The surface covered by this binder was mostly a stretch of beta sheet, where small side chains lay among a few larger hydrophobic ones. Loops carrying acidic residues bordered it, along with part of a helix. It belonged to our target, a DUF4286 family protein from a Flavobacteriales bacterium.

The target sequence: MIVYSITSALDSSIEQKWVEFMVAGHIALIMETGCFIDYRFVRIIPGQGVDVSYNLQLRCEGHPQLSEFRSKYEKELEQILNRNFEGKYASFQSVLEQVEEGVRK

The starting minibinder, 82 residues long: NSELAKLKTPEARQAYLRDHVAGKPNQIRRIRIFMQNLLAGGLASALDVTFYRDAKAQVPIVKEEYYENARLLEEVRRELGQ

Predicted structure:
């Protein structure tokens, strides 16, 4: 399993609108690509300062599914964000390998 | 750029390029603020280090996009006599 981690640093003025936009439809567009199994969307709690950042973790079966997302869908989905939030956010990606997961019994 | 190639008129290309040039300095500033906050927290976890590394790597990508779009915007402005 691969986790594609998208971190977005926001201007504080757009935090509520960003969350509403992501939850109301944008994450669903990402999931509709069929490249990812599930997601987790979290606010990064700042250690110091007043930074506002969110993290979207997208889990896929492997590198082929991530490569398909990045080659076919990612730029178009980014253009949607740019049309709504340009100049007020920046994003960067990390690729993580899931070794294990569990739940409390 | 596939989105730019879809635009049929110089005026539409100019508007697109203005938007994509105007936002890039603020994107870089947001990345650097995020990095400084991770440093102020002491890079306390392995994820902090990973996020710092990947945020840092994004800066030159955004700079290259800024310079290329600014170059194209200047060309379109000359085409429009501005």
């Amino acid at each position: 399993m691969i986790v594609y981690s998208i971190t977005s640093a926001l201007d504080s003025s757009i935090e509520q609108k960003w969350v509403e936009f992501m939850v109301a439809g944008h994450i669903a567009l990402i999931m509709e690509t069929g490249c990812f199994i599930d997601y987790r969307f979290v606010r990064i709690i700042p250690g110091q300062g007043v930074d506002v950042s969110y993290n979207l973790q997208l889990r896929c079966e492997g590198h082929p599914q991530l490569s398909e997302f990045r080659s076919k869908y990612e730029k178009e989905l980014e253009q949607i964000l740019n049309r709504n939030f340009e100049g007020k956010y920046a994003s960067f990606q990390s690729v993580l390998e899931q070794v294990e997961e569990g739940v409390r019994k | 750029n596939s989105e730019l190639a879809k635009l049929k008129t110089p005026e539409a290309r100019q508007a697109y390029l203005r938007d994509h040039v105007a936002g890039k300095p603020n994107q870089i500033r947001r990345i650097r603020i995020f990095m400084q906050n991770l440093l102020a927290g002491g890079l306390a976890s392995a994820l902090d280090v990973t996020f710092y590394r990947d945020a840092k790597a994004q800066v030159p990508i955004v700079k290259e996009e800024y310079y290329e779009n600014a170059r194209l915007l200047e060309e379109v402005r000359r085409e429009l006599g501005q």

Every complex of target and binder here was modeled, so both the structures and the binding outcomes were predictions rather than measurements.

The binder met this surface mainly through its second and third helices. A script chose the edits, and each mutant was compared with the baseline, meaning the best design up to that point.

## Mutant 1: p.Gln27Trp

We began in the binder's second helix, where Gln27 rested against target Ala90, and the edit made it a tryptophan. The variant showed reduced predicted binding to the target. It could not be placed reliably, so its contacts were unknown, though a bulky ring may have been a poor substitute for a slender, polar side chain.

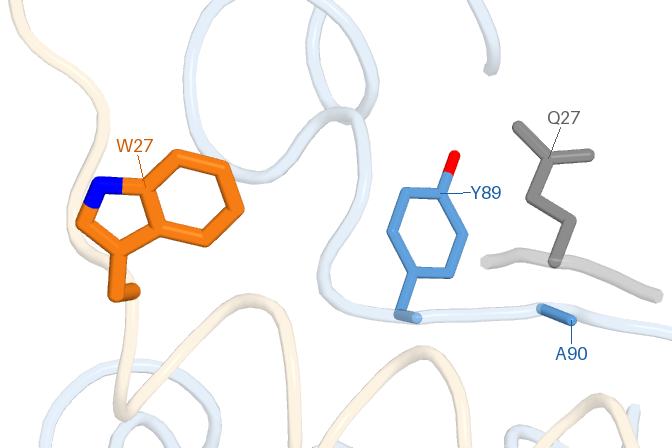
Binder p.Gln27Trp, overlaid on the baseline pose near target Tyr89 and Ala90, with the old side chain gray, the new one orange and target residues blue. Only one of the repeated predictions is pictured each time, with dashes for its possible hydrogen bonds; the text counts only contacts that most of the models share.

## Mutant 2: p.Ala55Leu

In the third helix, binder Ala55 touched target Phe92. Leucine at this position, compared with the baseline, produced looser predicted binding. No dependable pose emerged, and crowding by the longer side chain was only one possible explanation.

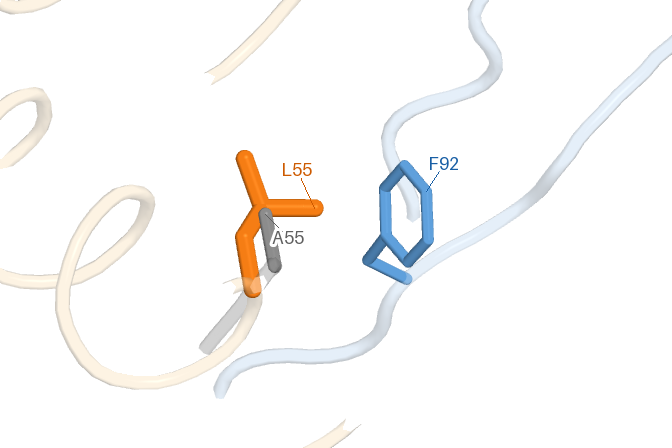
Binder p.Ala55Leu beside target Phe92.

## Mutant 3: p.Phe34Tyr

Binder Phe34, in the second helix, sat among target Thr7, Ala9, Ile44, Ser53 and Phe92. Tyrosine added a hydroxyl to its ring. In this variant, the binder's modeled hold on the target was weaker. The pose was uncertain, but burying a hydroxyl without a good partner is generally costly, and that may have applied here.

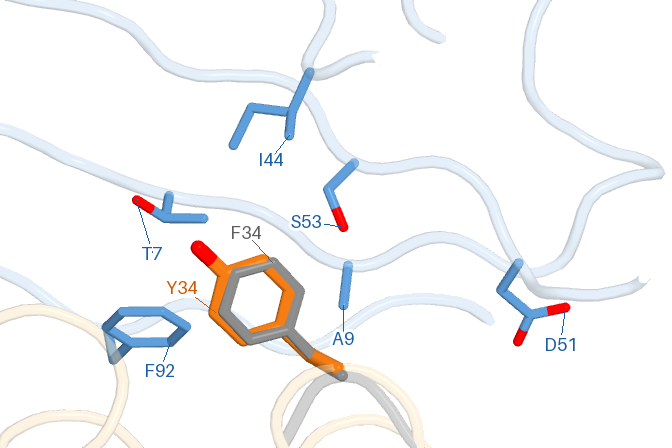
Binder p.Phe34Tyr among target Thr7, Ala9, Ile44, Ser53 and Phe92.

## Mutant 4: p.Gln27Val

Binder Gln27, the neighbor of target Ala90, next became a short, branched valine. With this edit, the binder was expected to bind less tightly. Its placement was unresolved. Since large and small hydrophobic replacements had both lost ground, glutamine's flexibility or polar tip may have mattered.

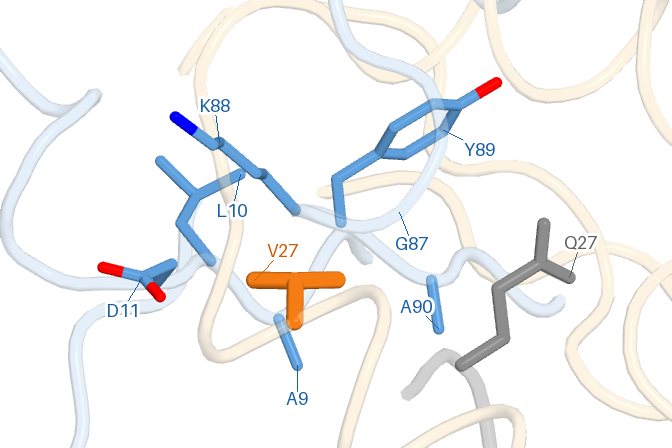
Binder p.Gln27Val, overlaid on the baseline pose near target Gly87, Lys88, Tyr89 and Ala90.

## Mutant 5: p.Ala55Ser

Serine added a hydroxyl to binder Ala55, whose methyl group lay against target Phe92. The direction of predicted binding was downward. There was no trustworthy pose to inspect, but serine is small, so polarity beside the aromatic ring seemed a likelier cause than bulk.

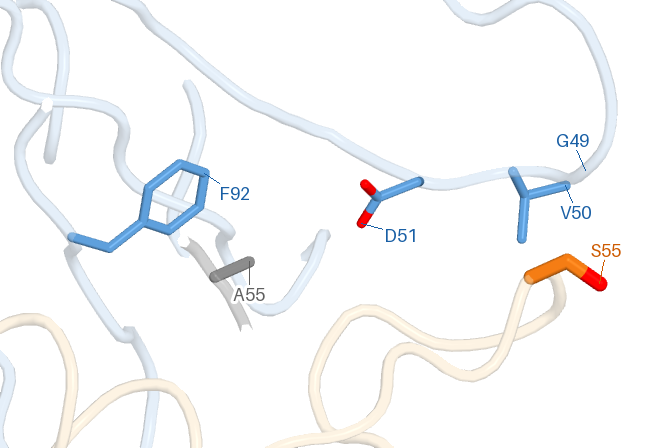
Binder p.Ala55Ser, overlaid on the baseline pose with target Gly49, Val50, Asp51 and Phe92.

## Mutant 6: p.Asn37Leu

Binder Asn37, in the second helix, only grazed target loop residues Gln48, Gly49 and Asp51. Edited to carry leucine there, the binder was predicted to bind less strongly. The new contacts could not be established. Leucine is close to asparagine in shape, which suggested that this polar loop preferred an amide nearby.

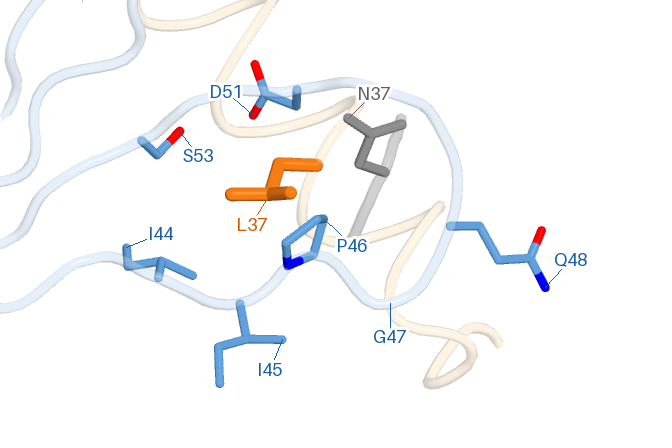
Binder p.Asn37Leu, overlaid on the baseline pose near target Ile44, Gln48 and Asp51.

## Mutant 7: p.Asn37Val

The same binder asparagine, at the fringe of target Gln48, Gly49 and Asp51, was changed to valine. This variant showed reduced predicted binding, again without a reliable pose. Like leucine, valine has no side-chain group for hydrogen bonding, and its poor fit to helices may have added to the cost.

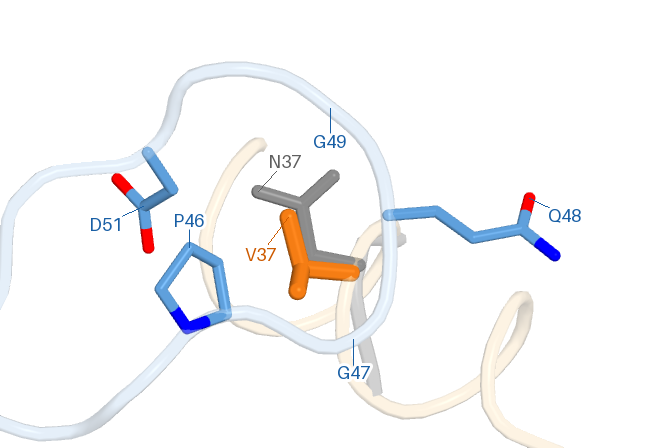
Binder p.Asn37Val, overlaid on the baseline pose near target Gln48, Gly49 and Asp51.

## Mutant 8: p.Ala55Ile

Isoleucine replaced binder Ala55 at its contact with target Phe92. Compared with the baseline, it produced looser computed binding, and the geometry remained in doubt. Taken with leucine and serine, the result suggested that this position needed to be both small and nonpolar.

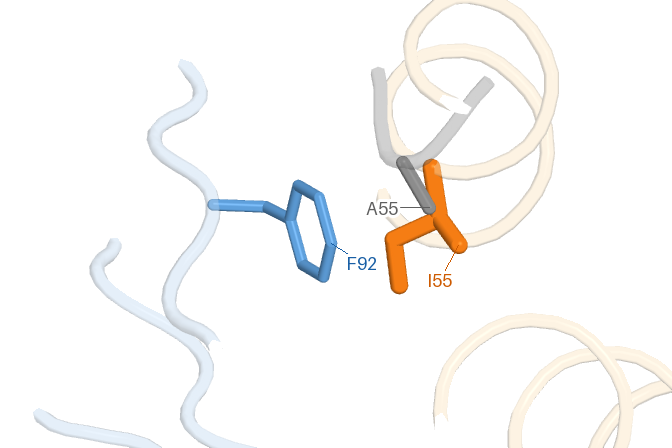
Binder p.Ala55Ile next to target Phe92.

## Mutant 9: p.Phe51Val

Binder Phe51, a turn earlier in the third helix, also leaned on target Phe92, and it was shortened to valine. In this variant, the predicted hold on the target was weaker. The complex had no clear arrangement, though valine plausibly lacked the reach and broad face of the ring it replaced.

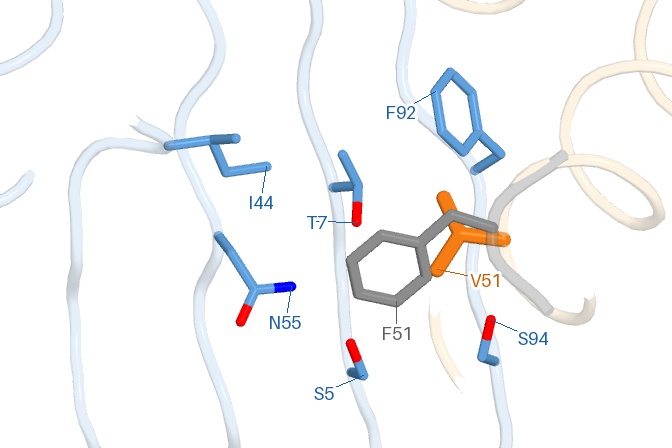
Binder p.Phe51Val with target Phe92, Ser94 and nearby residues.

## Mutant 10: p.Ile31Leu

The baseline was still the starting design, in which Ile31 of the second helix touched target Ala90. With leucine in its place, the binder was expected to bind far more tightly, and this mutant became the baseline.

Leu31 still touched target Ala90, while binder Asp54, on the third helix, gained a contact with target Phe92. Leucine is the same size as isoleucine but branches farther from the backbone and suits helices better. That may have let the helices settle more comfortably on the sheet, although the contacts alone did not explain so large a gain.

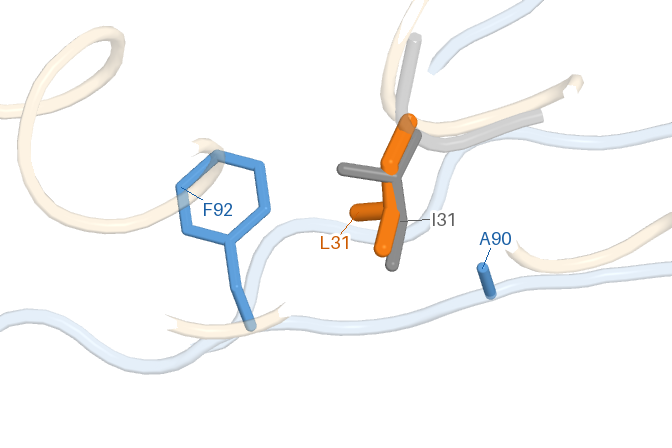
Binder p.Ile31Leu near target Ala90 and Phe92.

## Mutant 11: p.Leu47Phe

With Leu31 carried forward, binder Leu47 in the third helix just brushed target Leu96. The edit put a phenylalanine there, and predicted binding moved downward. Phe47 made similarly marginal contact with target Leu96. The larger ring thus added no evident packing, and the contacts left the loss unexplained.

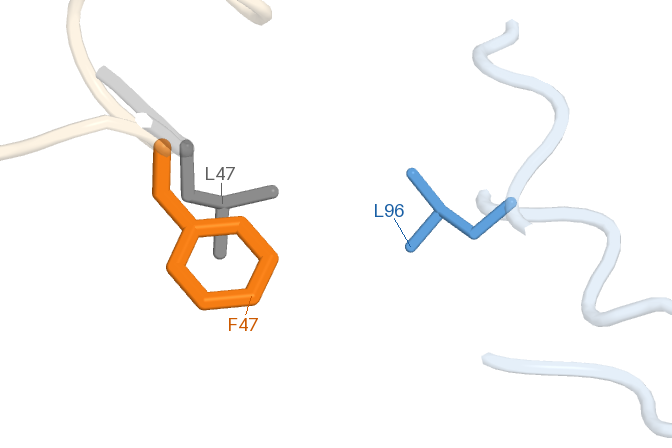
Binder p.Leu47Phe beside target Leu96.

## Mutant 12: p.Phe34Leu

Binder Phe34 still spanned target Thr7, Ala9, Ile44, Ser53 and Phe92. When it was edited to leucine, the binder was predicted to bind less strongly. Leu34 kept only the contact with target Phe92. Being hydrophobic was apparently not enough, and covering this patch seemed to take a wide, flat ring.

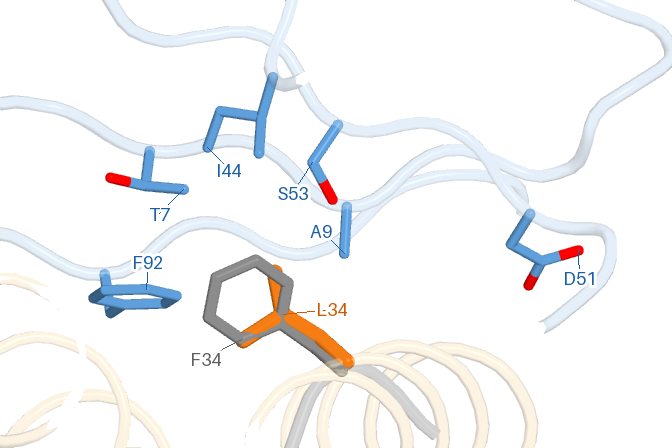
Binder p.Phe34Leu among target Thr7, Ala9, Ile44, Ser53 and Phe92.

## Mutant 13: p.Phe34Tyr

Tyrosine was now tried on the Leu31 baseline, replacing binder Phe34 in that same patch. The variant showed greatly reduced predicted binding. Tyr34 retained target Phe92 but lost Thr7, Ala9, Ile44 and Ser53. The likely reading was that the hydroxyl, through its length or polarity, kept the ring from seating as before.

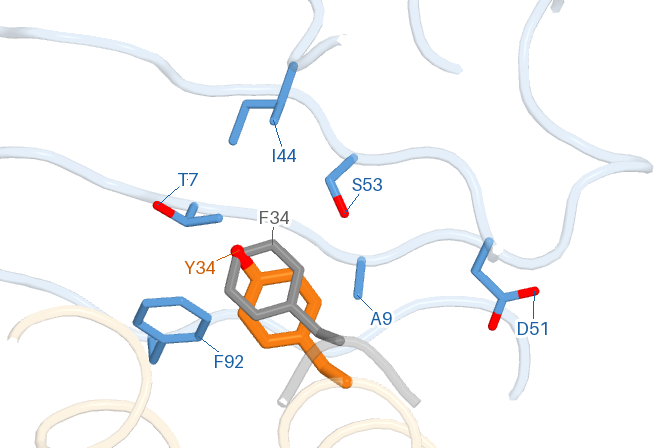
Binder p.Phe34Tyr with target Thr7, Ala9, Ile44, Asp51, Ser53 and Phe92.

## Mutant 14: p.Arg30Asn

Binder Arg30, in the second helix, lay against target Ala9 and Asp11 and formed a salt bridge with the latter. Asparagine here, compared with the baseline, produced tighter predicted binding, and the edit was kept alongside Leu31.

Asn30 stayed against target Ala9 and made a hydrogen bond to Asp11. Farther along the helix, binder Asn37 now packed against target Asp51 and hydrogen bonded to it. The shorter side chain may have allowed a small shift that, in this design, more than repaid the lost salt bridge.

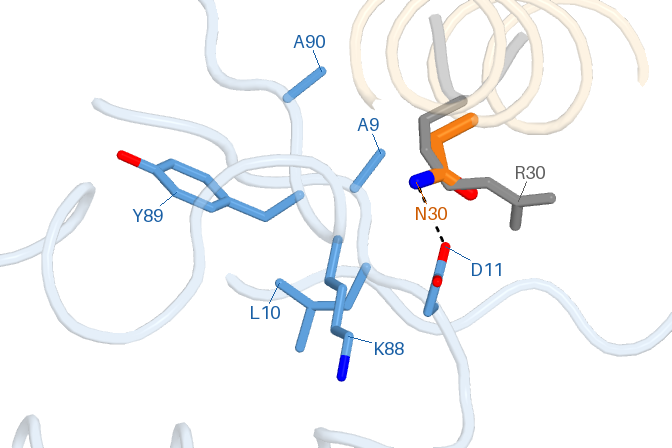
Binder p.Arg30Asn near target Ala9, Leu10 and Asp11.

## Mutant 15: p.Phe34Tyr

In the baseline carrying Asn30 and Leu31, binder Phe34 contacted target Thr7, Ile44, Ser53 and Phe92, and it was again changed to tyrosine. The binder's modeled hold on the target was far weaker. Tyr34 lost target Ile44 but kept the other partners, a modest change for so large a drop. The cost of stripping water from the hydroxyl may have contributed.

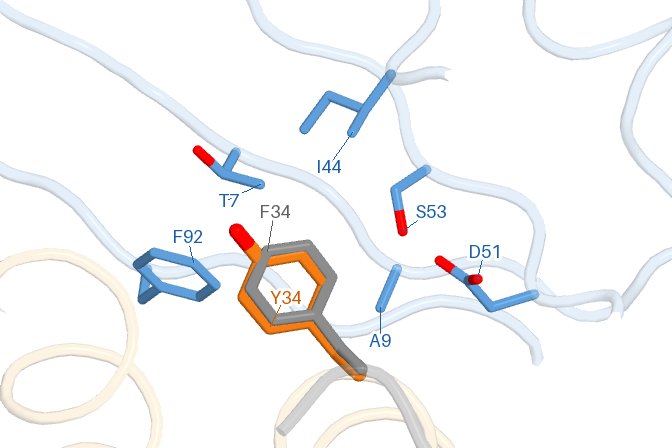
Binder p.Phe34Tyr amid target Thr7, Ile44, Ser53 and Phe92.

## Mutant 16: p.His20Arg

Binder His20, early in the second helix, rested against Glu86 in a target loop. With arginine there, the binder was expected to bind more tightly, and the edit joined the baseline. Arg20 formed a salt bridge with target Glu86. Histidine is mostly uncharged at neutral pH, so a longer, reliably positive side chain probably suited this acidic neighbor better.

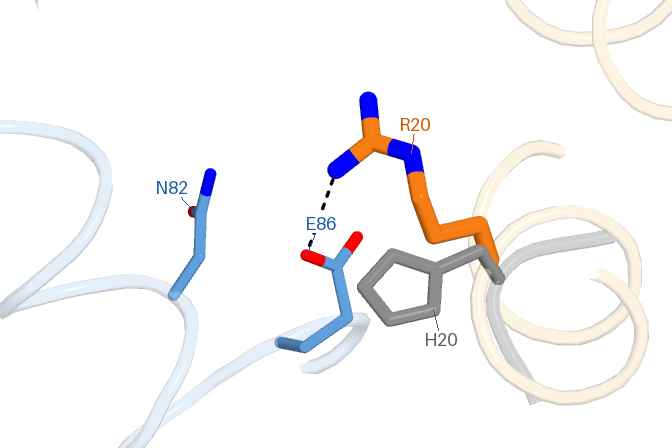
Binder p.His20Arg near target Asn82 and Glu86.

## Mutant 17: p.Asn26Glu

Binder Asn26, in the second helix, made hydrogen bonds to target Asp11 and the backbone of target Gly87. It was replaced by glutamate, and the direction of predicted binding was steeply downward.

Glu26 lost those bonds and brought a negative charge close to target Asp11. Binder Lys24 also lost its salt bridge to target Glu86, and binder Asn30 traded its hydrogen bond with target Asp11 for one with the backbone of target Lys88. Repulsion and the loss of a donor seemed to have unsettled the surrounding polar network.

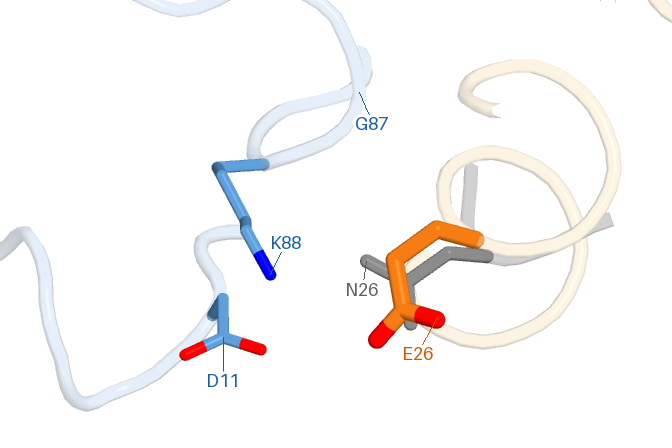
Binder p.Asn26Glu near target Asp11, Gly87 and Lys88.

## Mutant 18: p.Asn30Arg

Binder Asn30 touched target Ala9 and hydrogen bonded to Asp11. Edited back to arginine, now with Arg20 present, the binder was predicted to bind about as strongly, and the baseline kept its asparagine.

Arg30 lay against target Ala9, Leu10 and Asp11 and regained its salt bridge. However, the bridges from binder Lys24 to target Glu86 and from binder Arg29 to target Asp11 disappeared, as did the contact of binder Gln27 with target Gly87. These changes may have canceled out, and asparagine's earlier advantage apparently depended on the surrounding sequence.

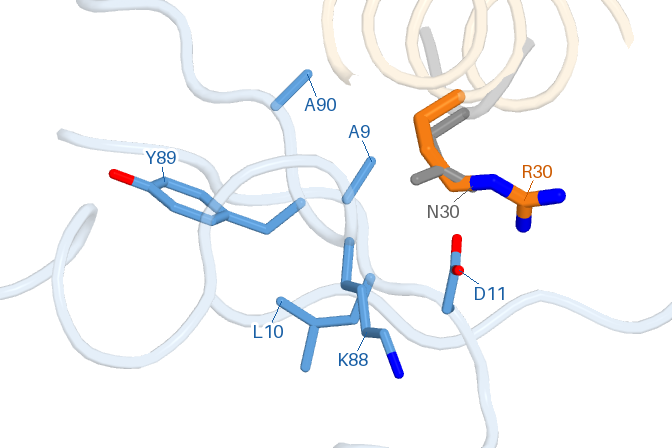
Binder p.Asn30Arg beside target Ala9, Leu10 and Asp11.

## The best design and what the predictions favored

The highest-ranked design in the series carried p.His20Arg/p.Arg30Asn/p.Ile31Leu. Its predicted binding was far better than that of the start, and its interface was modeled with confidence.

Its sequence: NSELAKLKTPEARQAYLRDRVAGKPNQIRNLRIFMQNLLAGGLASALDVTFYRDAKAQVPIVKEEYYENARLLEEVRRELGQ

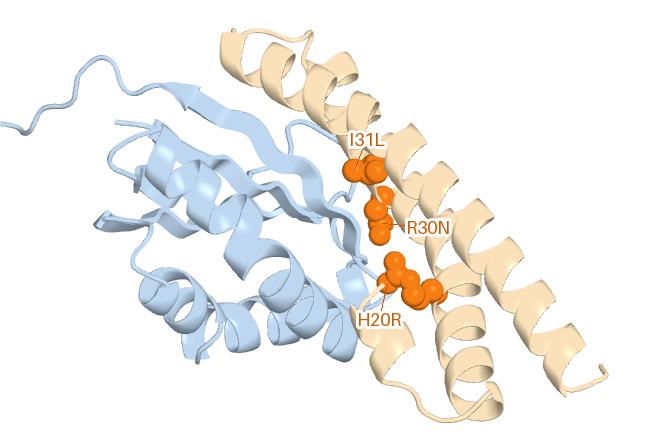
The whole final complex, with the target pale blue, the binder pale orange and the side chains that differ from the start as orange spheres.

So what did this target want? Over the sheet, the predictions favored nonpolar side chains of particular shapes. Binder Phe34 covered target Thr7, Ile44, Ser53 and Phe92, and leucine did far better than isoleucine at binder position 31, over target Ala90. Around target Phe92, the preference was for an aromatic ring at binder position 51 and a small alanine at 55. Binder Asp54 and Gln58 completed that cluster, though neither was varied.

At the loops, the predictions favored hydrogen-bond donors and positive charge. Binder Arg20, Lys24 and Gln27 engaged target Glu86, binder Asn26, Arg29 and Asn30 gathered around target Asp11, and binder Asn37 bonded to target Asp51. Once Arg20 was present, binder position 30 accepted asparagine or arginine about equally.

The clearest things to avoid in the binder were tyrosine at 34, which lost ground in every background tried, and a negative charge at 26. The predictions also disfavored leucine at 34 and phenylalanine at 47. With less structural certainty, they argued against hydrophobic replacements at 27 and 37, valine at 51, and added bulk or polarity at 55.